User: One tryptophan stands out on a strand of this target, the YgiT-type zinc finger domain-containing protein from Methanomicrobia, and a 94-residue minibinder is designed to sit over it. What makes such a binder better?
Target sequence: MEPCSLCGGEMEVKKVEVIKKVAGKVVVVKDVPAWVCKQCGERYYLIDTVERINEILREVSEEKVKVQKIFAAELNFKAAIPG
Starting binder sequence: GPLDVFVRLDNISDNTINATLIFKRSKKGKIYTFLFEVKYKKKEFKKFKKVLNLTKKIIKKEKKNPKSDLKVLIKDLKKLIKAIKDLGLDVEVQ

Backbone model:
Amino acid sequence: MEPCSLCGGEMEVKKVEVIKKVAGKVVVVKDVPAWVCKQCGERYYLIDTVERINEILREVSEEKVKVQKIFAAELNFKAAIPG
Amino acid sequence: GPLDVFVRLDNISDNTINATLIFKRSKKGKIYTFLFEVKYKKKEFKKFKKVLNLTKKIIKKEKKNPKSDLKVLIKDLKKLIKAIKDLGLDVEVQ
């Protein structure tokens, strides 16, 4: 087990979700393999994984892949609730 | 092989990605680490893909020559830095 480059913590291999905002849309890429630091939570990817993430995001922006649509809520930080 | 490369992606903004390339080279029981922080705009994916392809070539060269001097890797990494700059991408070396 190689230690985390940021904090020296123990690493584990797991599947993560990568969430990116692309052309005004929120895209979630599920089941992405990554090394994740158990101590600080930092994520490390292999080069092939990064390439695949980029290709998926491009294919989504070009509407070349089928996607599952999800519901999301968006709120302004400055929204005040009158008391 | 004797060289492992990892990438850390920092979600700075919708338009800008900070990708840290982490090179870990094993030699005689010691690990040498080199870090490059590459900032690129989302529209520059093709340029960043060229960076990754060059990095893969370094990994393949190291795999074929696992006992090579660390100076060979350092020279290859300097060439990679130059290539990143020539592509117009922002790179910072640790």

Expert: Every contact and every verdict here is computed, not measured, so real binding remains unknown. That tryptophan, Trp35, lies near target Tyr44 and Leu46. Beside it runs a target helix with greasy Ile47 and Val50 and acidic Asp48 and Glu51. The binder's strand 1 and helix 1 cover this surface. The starting design is the first incumbent.

User: What does Arg8Leu/Leu52Ile do, one change in strand 1 and one in helix 1?

Expert: It brings a large predicted loss, so the starting design stays the incumbent. There, binder Arg8 lies against target Leu6, Glu42 and Tyr44 and forms a salt bridge with Glu42, while Leu52 covers Ile47, Val50 and Glu51. The variant is not modelled confidently enough to read its contacts. Leucine's lack of charge opposite Glu42 may contribute.

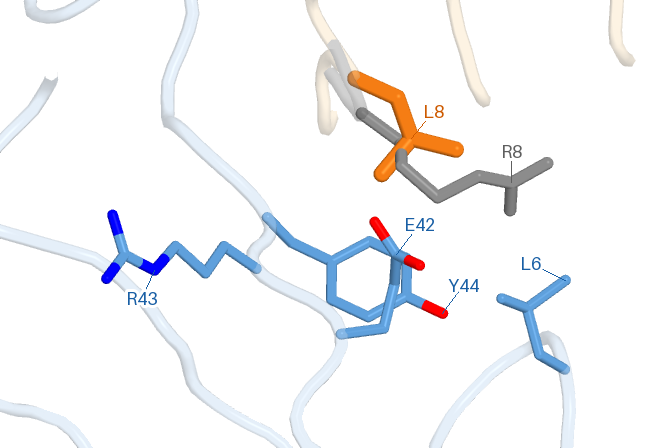
Arg8Leu near target Leu6, Glu42, Arg43 and Tyr44, with the old side chain gray, the new one orange and the target blue. Only one of the repeated predictions is pictured each time, with dashes for its possible hydrogen bonds; some don't hold up in repeat predictions, and the text doesn't count them.

User: And Tyr40Trp/Lys56Glu, in strand 3 and helix 1?

Expert: This variant is predicted to bind far more weakly; the incumbent stands. Lys56 rests on target Ile47 and forms salt bridges with Asp48 and Glu51. Glu56 still reaches Ile47 but sets a negative charge near those two acids, a likely source of repulsion. Tyr40's slight touch on Asn54 also disappears with tryptophan.

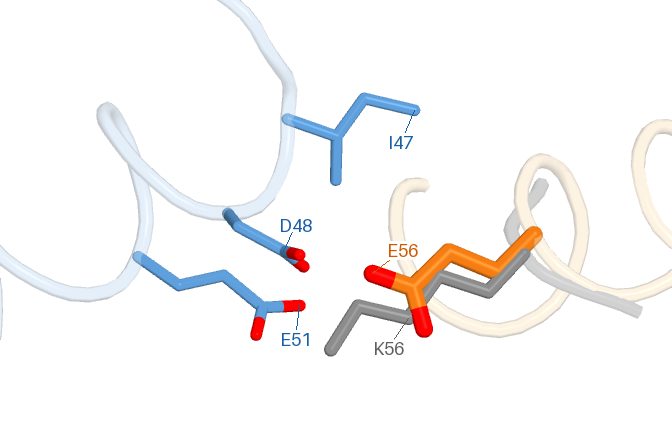
Lys56Glu beside target Ile47, Asp48 and Glu51.

User: Take Arg8Ile/Asp10His in strand 1 with Phe48Pro/Lys49Arg in helix 1.

Expert: A plain predicted loss, and the incumbent is unchanged. Ile8 keeps target Glu42 and Tyr44 but loses Leu6 and the salt bridge. His10 removes a like charge near Glu42 without making a steady contact. Pro48 keeps only a faint touch on Asn54, losing Val50, and position 49 makes no steady contact either way. Lys42 gains a hydrogen bond to the backbone of Lys21. The missing charge pair at Arg8 may matter, but four changes are mixed here.

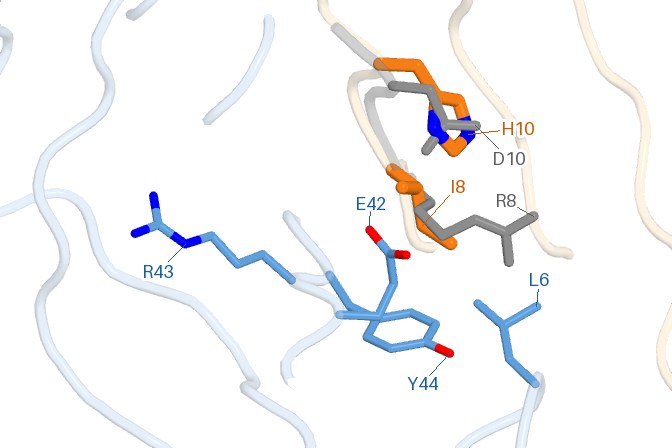
Arg8Ile and Asp10His near target Leu6, Glu42, Arg43 and Tyr44.

User: How does Lys42Leu/Thr55Val fare, in a loop and in helix 1?

Expert: It is predicted to bind more tightly and becomes the incumbent. Leu42 still covers target Val22, and Val55 still covers Ile47. Greasier side chains probably suit these greasy neighbors better. Asn15 also gains a hydrogen bond to the backbone of Ala23, so the credit is shared.

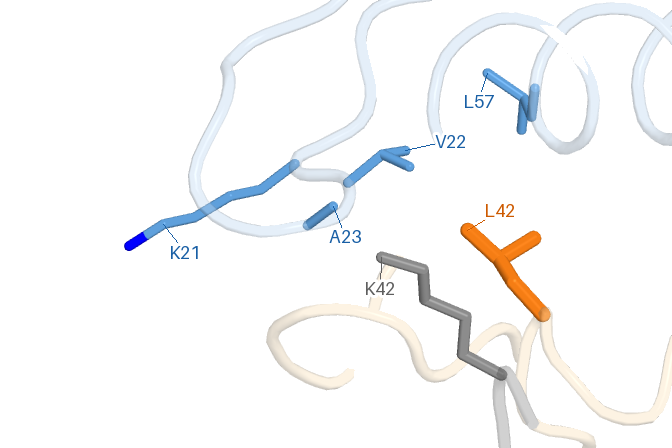
Lys42Leu near target Lys21, Val22, Ala23 and Leu57.

User: On that design, what about Ile17Thr/Lys24Val, both in strand 2?

Expert: Another predicted gain, and this variant is carried forward. Thr17 swaps faint touches on target Asn54 and Leu57 for a hydrogen bond to Lys20. Yet Lys24 had hydrogen bonds to Ser5 and the backbone of Pro3, and Val24 has no steady contact. Arg8 loses its salt bridge with Glu42 too. The contacts do not really explain the improvement.

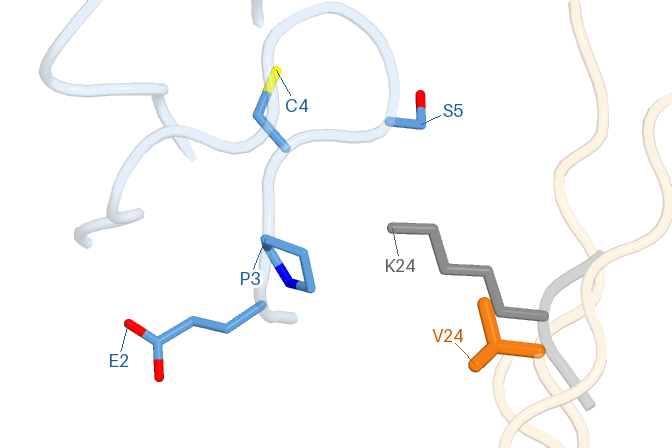
Lys24Val near target Glu2, Pro3, Cys4 and Ser5.

User: Does Phe6Trp/Lys56Arg, in strand 1 and helix 1, change anything?

Expert: Hardly: the prediction is about level, and the incumbent is kept. Trp6 holds the same target residues as Phe6: Met1, Trp35, Tyr44 and Leu46. Arg56 likewise keeps Ile47 and the salt bridges with Asp48 and Glu51. Elsewhere, Leu42 gains Leu57 and Arg58, Phe45 trades Leu57 for Glu55, and Val5 loses Ile47. Keeping an aromatic and a positive charge in place probably explains the tie.

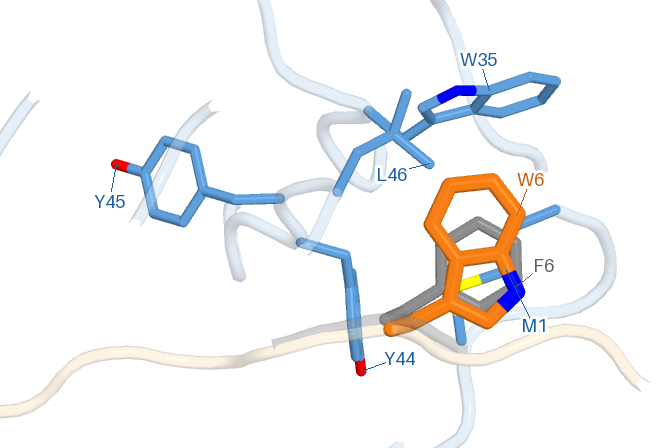
Phe6Trp among target Met1, Trp35, Tyr44, Tyr45 and Leu46.

User: Then Val7Glu/Asp14Asn, in strand 1 and the loop after it?

Expert: The predicted loss is large, and the incumbent remains. Val7 shares a backbone-to-backbone hydrogen bond with target Tyr45 and lies on Ile47 and Val50; Asp14 forms a salt bridge with Lys21. The variant's own contacts cannot be read with confidence. A charged glutamate is probably a poor fit for the greasy Ile47 and Val50.

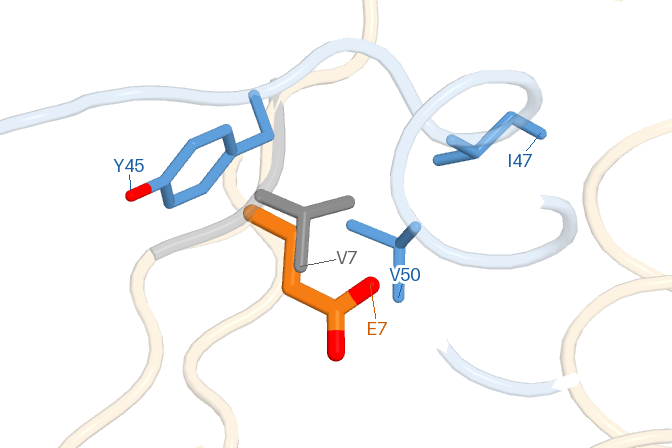
Val7Glu near target Tyr45, Ile47 and Val50.

User: What of Val5Phe/Asp10Leu in strand 1, with Leu42Ala in the loop and Lys56Glu in helix 1?

Expert: Far weaker binding is predicted, so nothing is carried forward. Phe5 stays on target Ile47, and Leu10 removes a like charge near Glu42 but finds no steady contact. Ala42 gives up Ser61 and only grazes Val22. Phe6 loses Trp35, and Val7 loses Ile47. Glu56 again faces Asp48 and Glu51 with like charge, a plausible contributor among four changes.

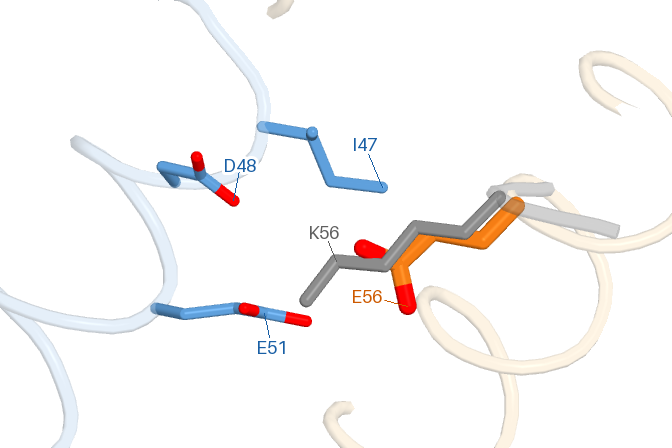
Lys56Glu, from the four-change variant, near target Ile47, Asp48 and Glu51.

User: Within helix 1, how about Phe48Leu/Leu52Phe?

Expert: No real change is predicted, and the incumbent holds. Phe52 keeps target Ile47 and Glu51 and adds Val50, while Leu48 retains a faint touch on Asn54 but not Val50. Leu42 gains Leu57; Phe45 exchanges Leu57 and Arg58 for Glu51 and Glu55; Val5 loses Ile47. Gains and losses may simply offset.

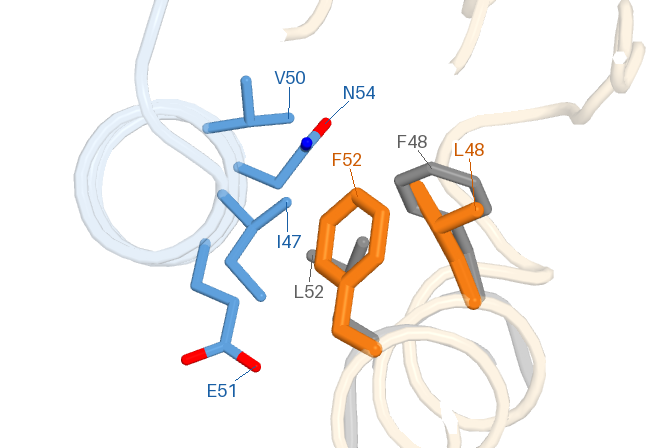
Phe48Leu and Leu52Phe near target Ile47, Val50, Glu51 and Asn54.

User: And Phe6Tyr/Asn11Gln/Asn15Gly/Ala19Ser, spread over strands 1 and 2?

Expert: This one is predicted to bind more tightly and is the new incumbent. Tyr6 keeps target Met1, Trp35 and Leu46 but not Tyr44. Gln11 lies on Lys20 and Lys21, trading a hydrogen bond to Lys20 for one to the backbone of Lys21; its longer side chain may help. Leu9 gains Ile53 and Lys20, including a hydrogen bond from its own backbone to Lys20, but loses Val50. Ser19 grazes Val50. Against that, Gly15 loses the bond to Ala23's backbone, and Asp14 loses Lys21. No single change can claim the credit.

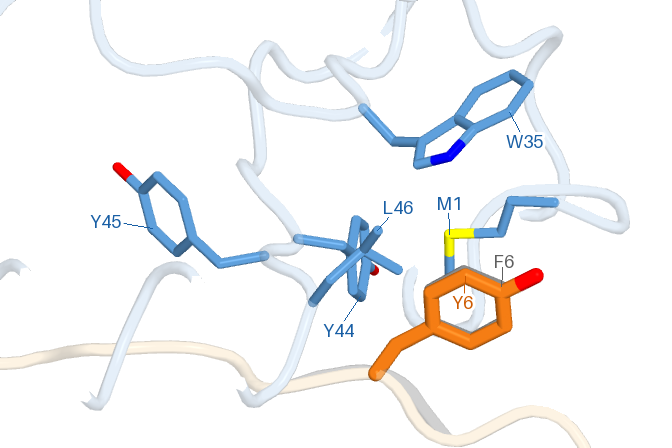
Phe6Tyr among target Met1, Trp35, Tyr44, Tyr45 and Leu46.

User: From there, what does Val7Ile/Ser19Val/Lys49Ile/Lys56Ile do?

Expert: It suffers a large predicted loss; the incumbent stays. Ile7 keeps all of Val7's contacts. Val19 loses its touch on target Val50, and Ile49 moves from Glu51 to Asn54. Ile56 keeps Ile47 but cannot pair with Asp48 and Glu51, a likely cost. Arg8 regains its salt bridge with Glu42, Leu9 trades Lys20 for Val50, and Val5 loses Ile47.

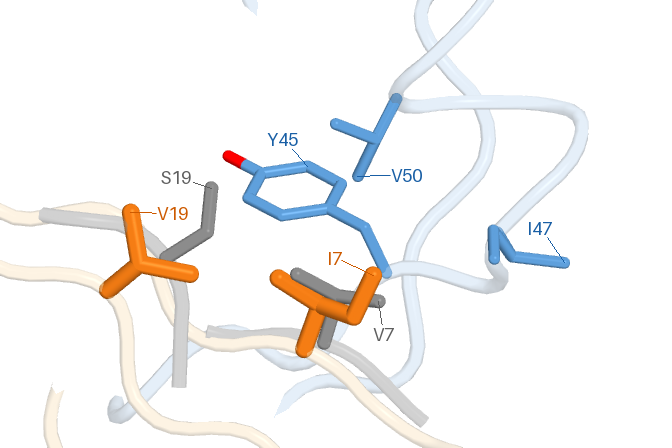
Val7Ile and Ser19Val near target Tyr45, Ile47 and Val50.

User: Consider Tyr6Arg/Leu42Tyr/Lys46Arg/Val55Ile, in strand 1, the loop and helix 1.

Expert: The prediction comes out about even, so the incumbent is kept. Arg6 leaves target Trp35 and Leu46 but retains Met1, meets Glu2 and Tyr44, and hydrogen-bonds to Ser5 and the backbones of Glu2 and Pro3. Those polar contacts may offset the loss. Tyr42 keeps Val22 and Ser61, swapping Arg58 for Ala23. Arg46 no longer crowds like-charged Arg58, and Ile55 still covers Ile47. Ile22 gains Ser5, Phe45 gains Arg58 and Leu52 gains Val50, while Arg8 loses Leu6.

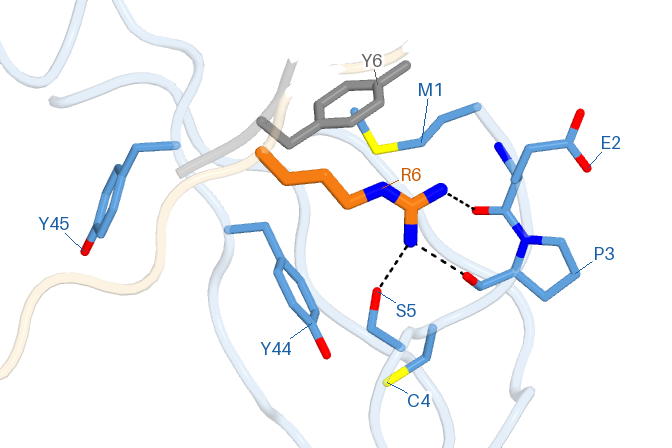
Tyr6Arg near target Met1, Glu2, Pro3, Cys4, Ser5, Tyr44 and Tyr45.

User: Does Lys46Gln/Phe48Leu, both in helix 1, do better or worse?

Expert: Worse, by a plain predicted margin; the incumbent is unchanged. Gln46 removes a like charge near target Arg58 but makes no steady contact, and Leu48 keeps the same faint touches on Val50 and Asn54. Leu9 loses Lys20 and Ile53 while gaining Val50. Tyr40 gains Asn54, and Leu42 gains Leu57. These mixed shifts do not settle the cause.

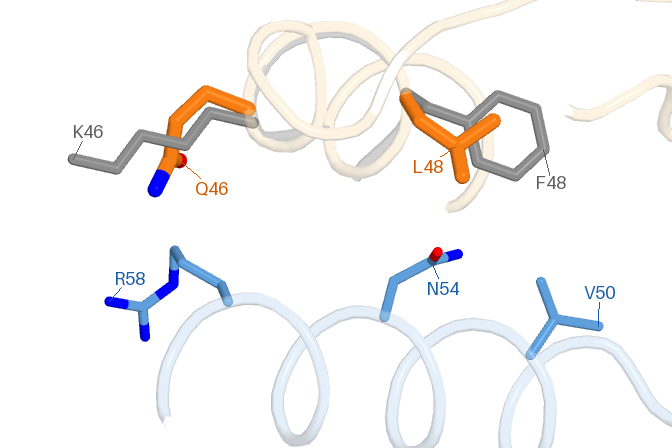
Lys46Gln and Phe48Leu near target Val50, Asn54 and Arg58.

User: What about Tyr6Trp/Leu42Gln, in strand 1 and the loop?

Expert: It is predicted to bind far more weakly, leaving the incumbent in place. Trp6 exchanges target Met1, Trp35 and Leu46 for Tyr44 alone. Gln42 keeps Val22 and gains Ala23, with a hydrogen bond to its backbone, but loses Arg58 and Ser61. Val7 loses Ile47, and Arg8 trades Leu6 for a salt bridge with Glu42. Asp10's backbone replaces Leu9's in hydrogen bonding to Lys20, and Phe23 reaches Ser5. Polar glutamine may suit Val22 less well, though the changes are not separated.

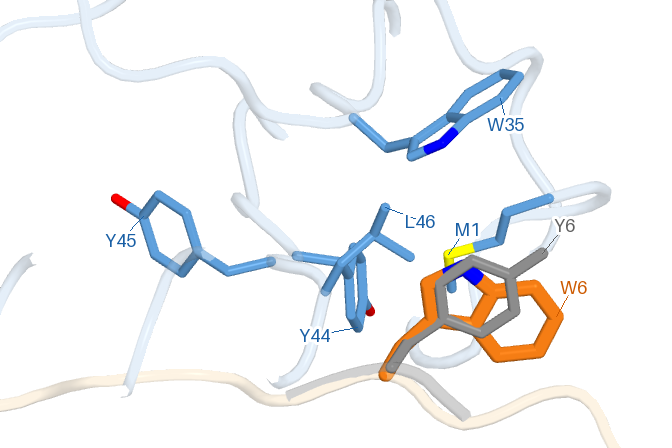
Tyr6Trp among target Met1, Trp35, Tyr44, Tyr45 and Leu46.

User: And Val5Asn/Leu42Met/Lys49His/Val55Ile?

Expert: A large predicted loss, with the incumbent retained. Asn5 only grazes target Leu46 and Ile47; its polarity probably suits them poorly. Met42 keeps Val22 and Ser61 but loses Arg58. His49 adds a hydrogen bond to Glu51, and Ile55 still covers Ile47. Tyr6 loses Met1, and Leu9 trades Lys20 for Val50.

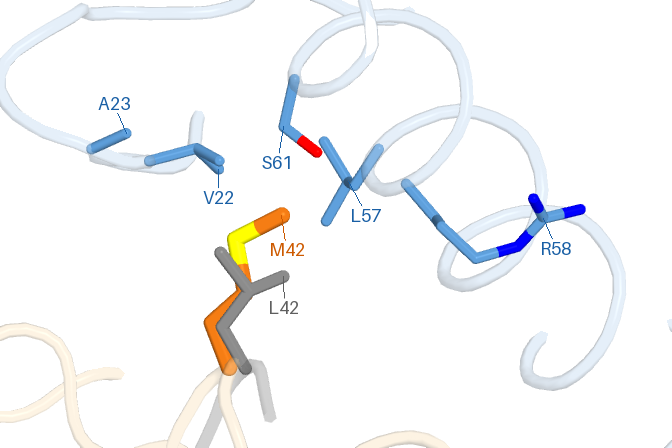
Leu42Met near target Val22, Ala23, Leu57, Arg58 and Ser61.

User: How does Gln11Glu/Leu42Arg compare, in strand 1 and the loop?

Expert: It shows a plain predicted loss and is not carried forward. Glu11 only brushes target Ile19, Lys20 and Lys21, without the hydrogen bond to Lys21's backbone. Arg42 keeps Val22 and Ser61, adding a hydrogen bond to Ser61, but loses Arg58, whose like charge may be unwelcoming. Leu9 gives up Lys20 and Ile53 for Val50.

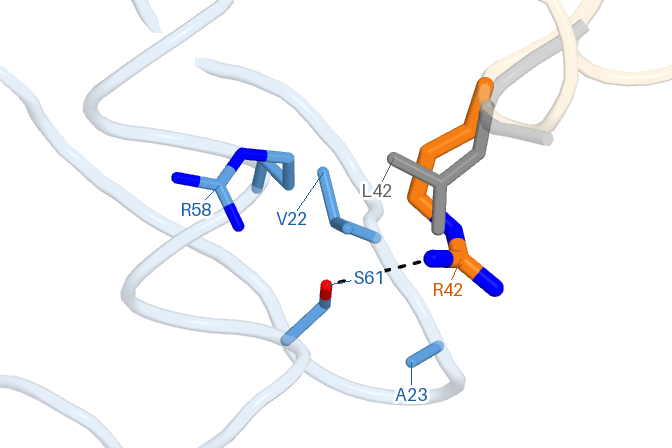
Leu42Arg near target Val22, Ala23, Arg58 and Ser61.

User: Try Leu9Glu/Ile22Val in the strands with Lys49Arg/Asn53Glu in helix 1.

Expert: The predicted loss is large, and the incumbent stays. Glu9 forms a salt bridge with target Lys20 and touches Val50, but loses Tyr45, Ile53 and the backbone hydrogen bond. Val22 still covers Tyr44. Arg49 leaves Glu51 and nears like-charged Arg58; Glu53 nears like-charged Glu51. Phe45 loses Leu57, though Lys46 no longer crowds Arg58. Unfavorable charge placement is a reasonable inference.

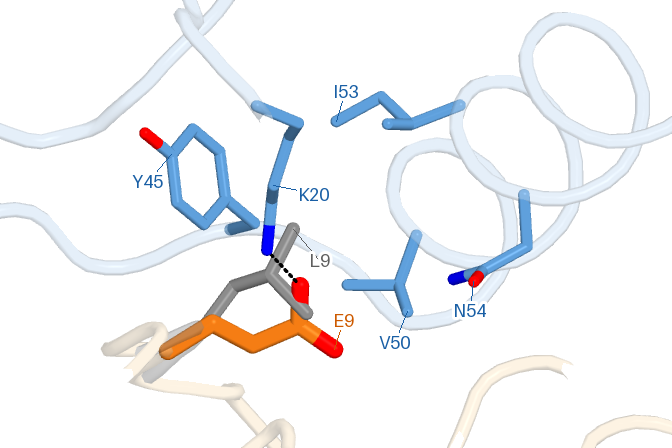
Leu9Glu near target Lys20, Tyr45, Val50, Ile53 and Asn54.

User: What about Tyr6Leu/Lys56Ile?

Expert: Much weaker binding is predicted, and the incumbent is kept. Leu6 holds target Met1 and gains Tyr44 but loses Trp35 and Leu46. Ile56 keeps Ile47 without the salt bridges to Asp48 and Glu51, probably a real cost. Val7 loses Ile47, Leu9 trades Lys20 for Val50, and Leu52 gains Val50.

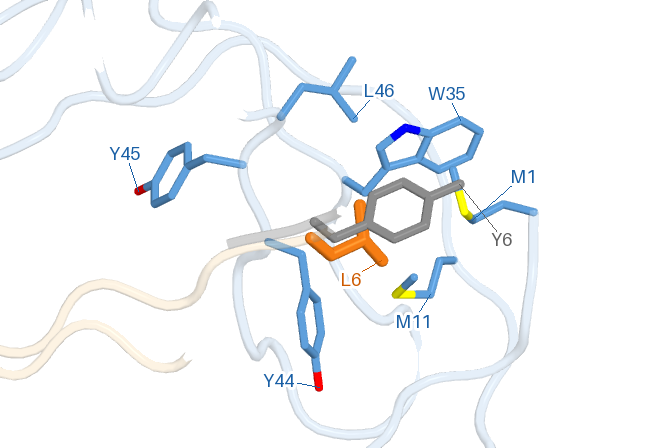
Tyr6Leu near target Met1, Met11, Trp35, Tyr44, Tyr45 and Leu46.

User: And Arg8Ser/Gln11Leu, both in strand 1?

Expert: Again a large predicted loss, and the incumbent stands. Arg8 there hydrogen-bonds to target Ser5 and covers Leu6, Glu42 and Tyr44. Ser8 bonds to Glu42 and Arg43's backbone and keeps Tyr44, but loses Ser5 and Leu6, perhaps because it is so short. Leu11 keeps Lys20 but loses Lys21 and its backbone hydrogen bond. Leu9 gives up Lys20 and Ile53 for Val50.

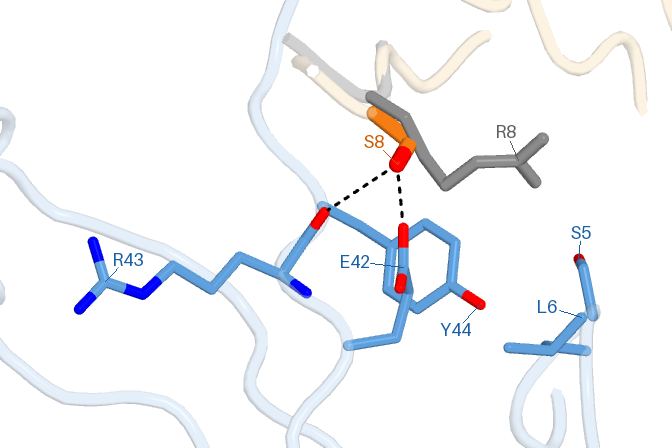
Arg8Ser near target Ser5, Leu6, Glu42, Arg43 and Tyr44.

User: Which design is the overall best?

Expert: The one that took in Phe6Tyr/Asn11Gln/Asn15Gly/Ala19Ser, on top of Lys42Leu/Thr55Val and Ile17Thr/Lys24Val. Its predicted gain over the start is large.
Final binder sequence: GPLDVYVRLDQISDGTTNSTLIFVRSKKGKIYTFLFEVKYKLKEFKKFKKVLNLVKKIIKKEKKNPKSDLKVLIKDLKKLIKAIKDLGLDVEVQ

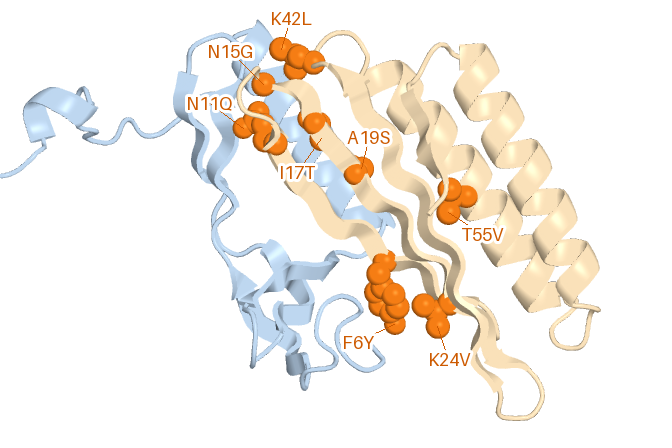
The whole final complex, target pale blue and binder pale orange, with side chains that differ from the start as orange spheres.

User: So what does this target want from a binder?

Expert: The predictions favor a greasy strand 1 and a positive charge on helix 1, though every variant combines changes, so no position is proven alone. Keep Val5 and Val7 for target Ile47, with Val7 also meeting Val50, and Leu9 for Tyr45 and Ile53; polar or charged replacements there appear only in losing variants. At position 6, an aromatic suits Trp35, but arginine can hold level by other contacts, and tryptophan's result varies with its companions. Arg8 looks worth keeping: leucine, isoleucine and serine all come with losses. Gln11 is favored over glutamate or leucine near Lys20 and Lys21.

At position 42, leucine is favored beside Val22, and tyrosine is tolerated; alanine, glutamine, methionine and arginine all accompany losses. Position 55 wants a small greasy side chain against Ile47, with valine the safer choice. Position 56 gives the steadiest lesson: lysine or arginine suits Asp48 and Glu51, while every variant with glutamate or isoleucine there loses heavily. Above all, avoid negative charge facing those acids, and do not count contacts alone, since some variants gain them and still fare worse.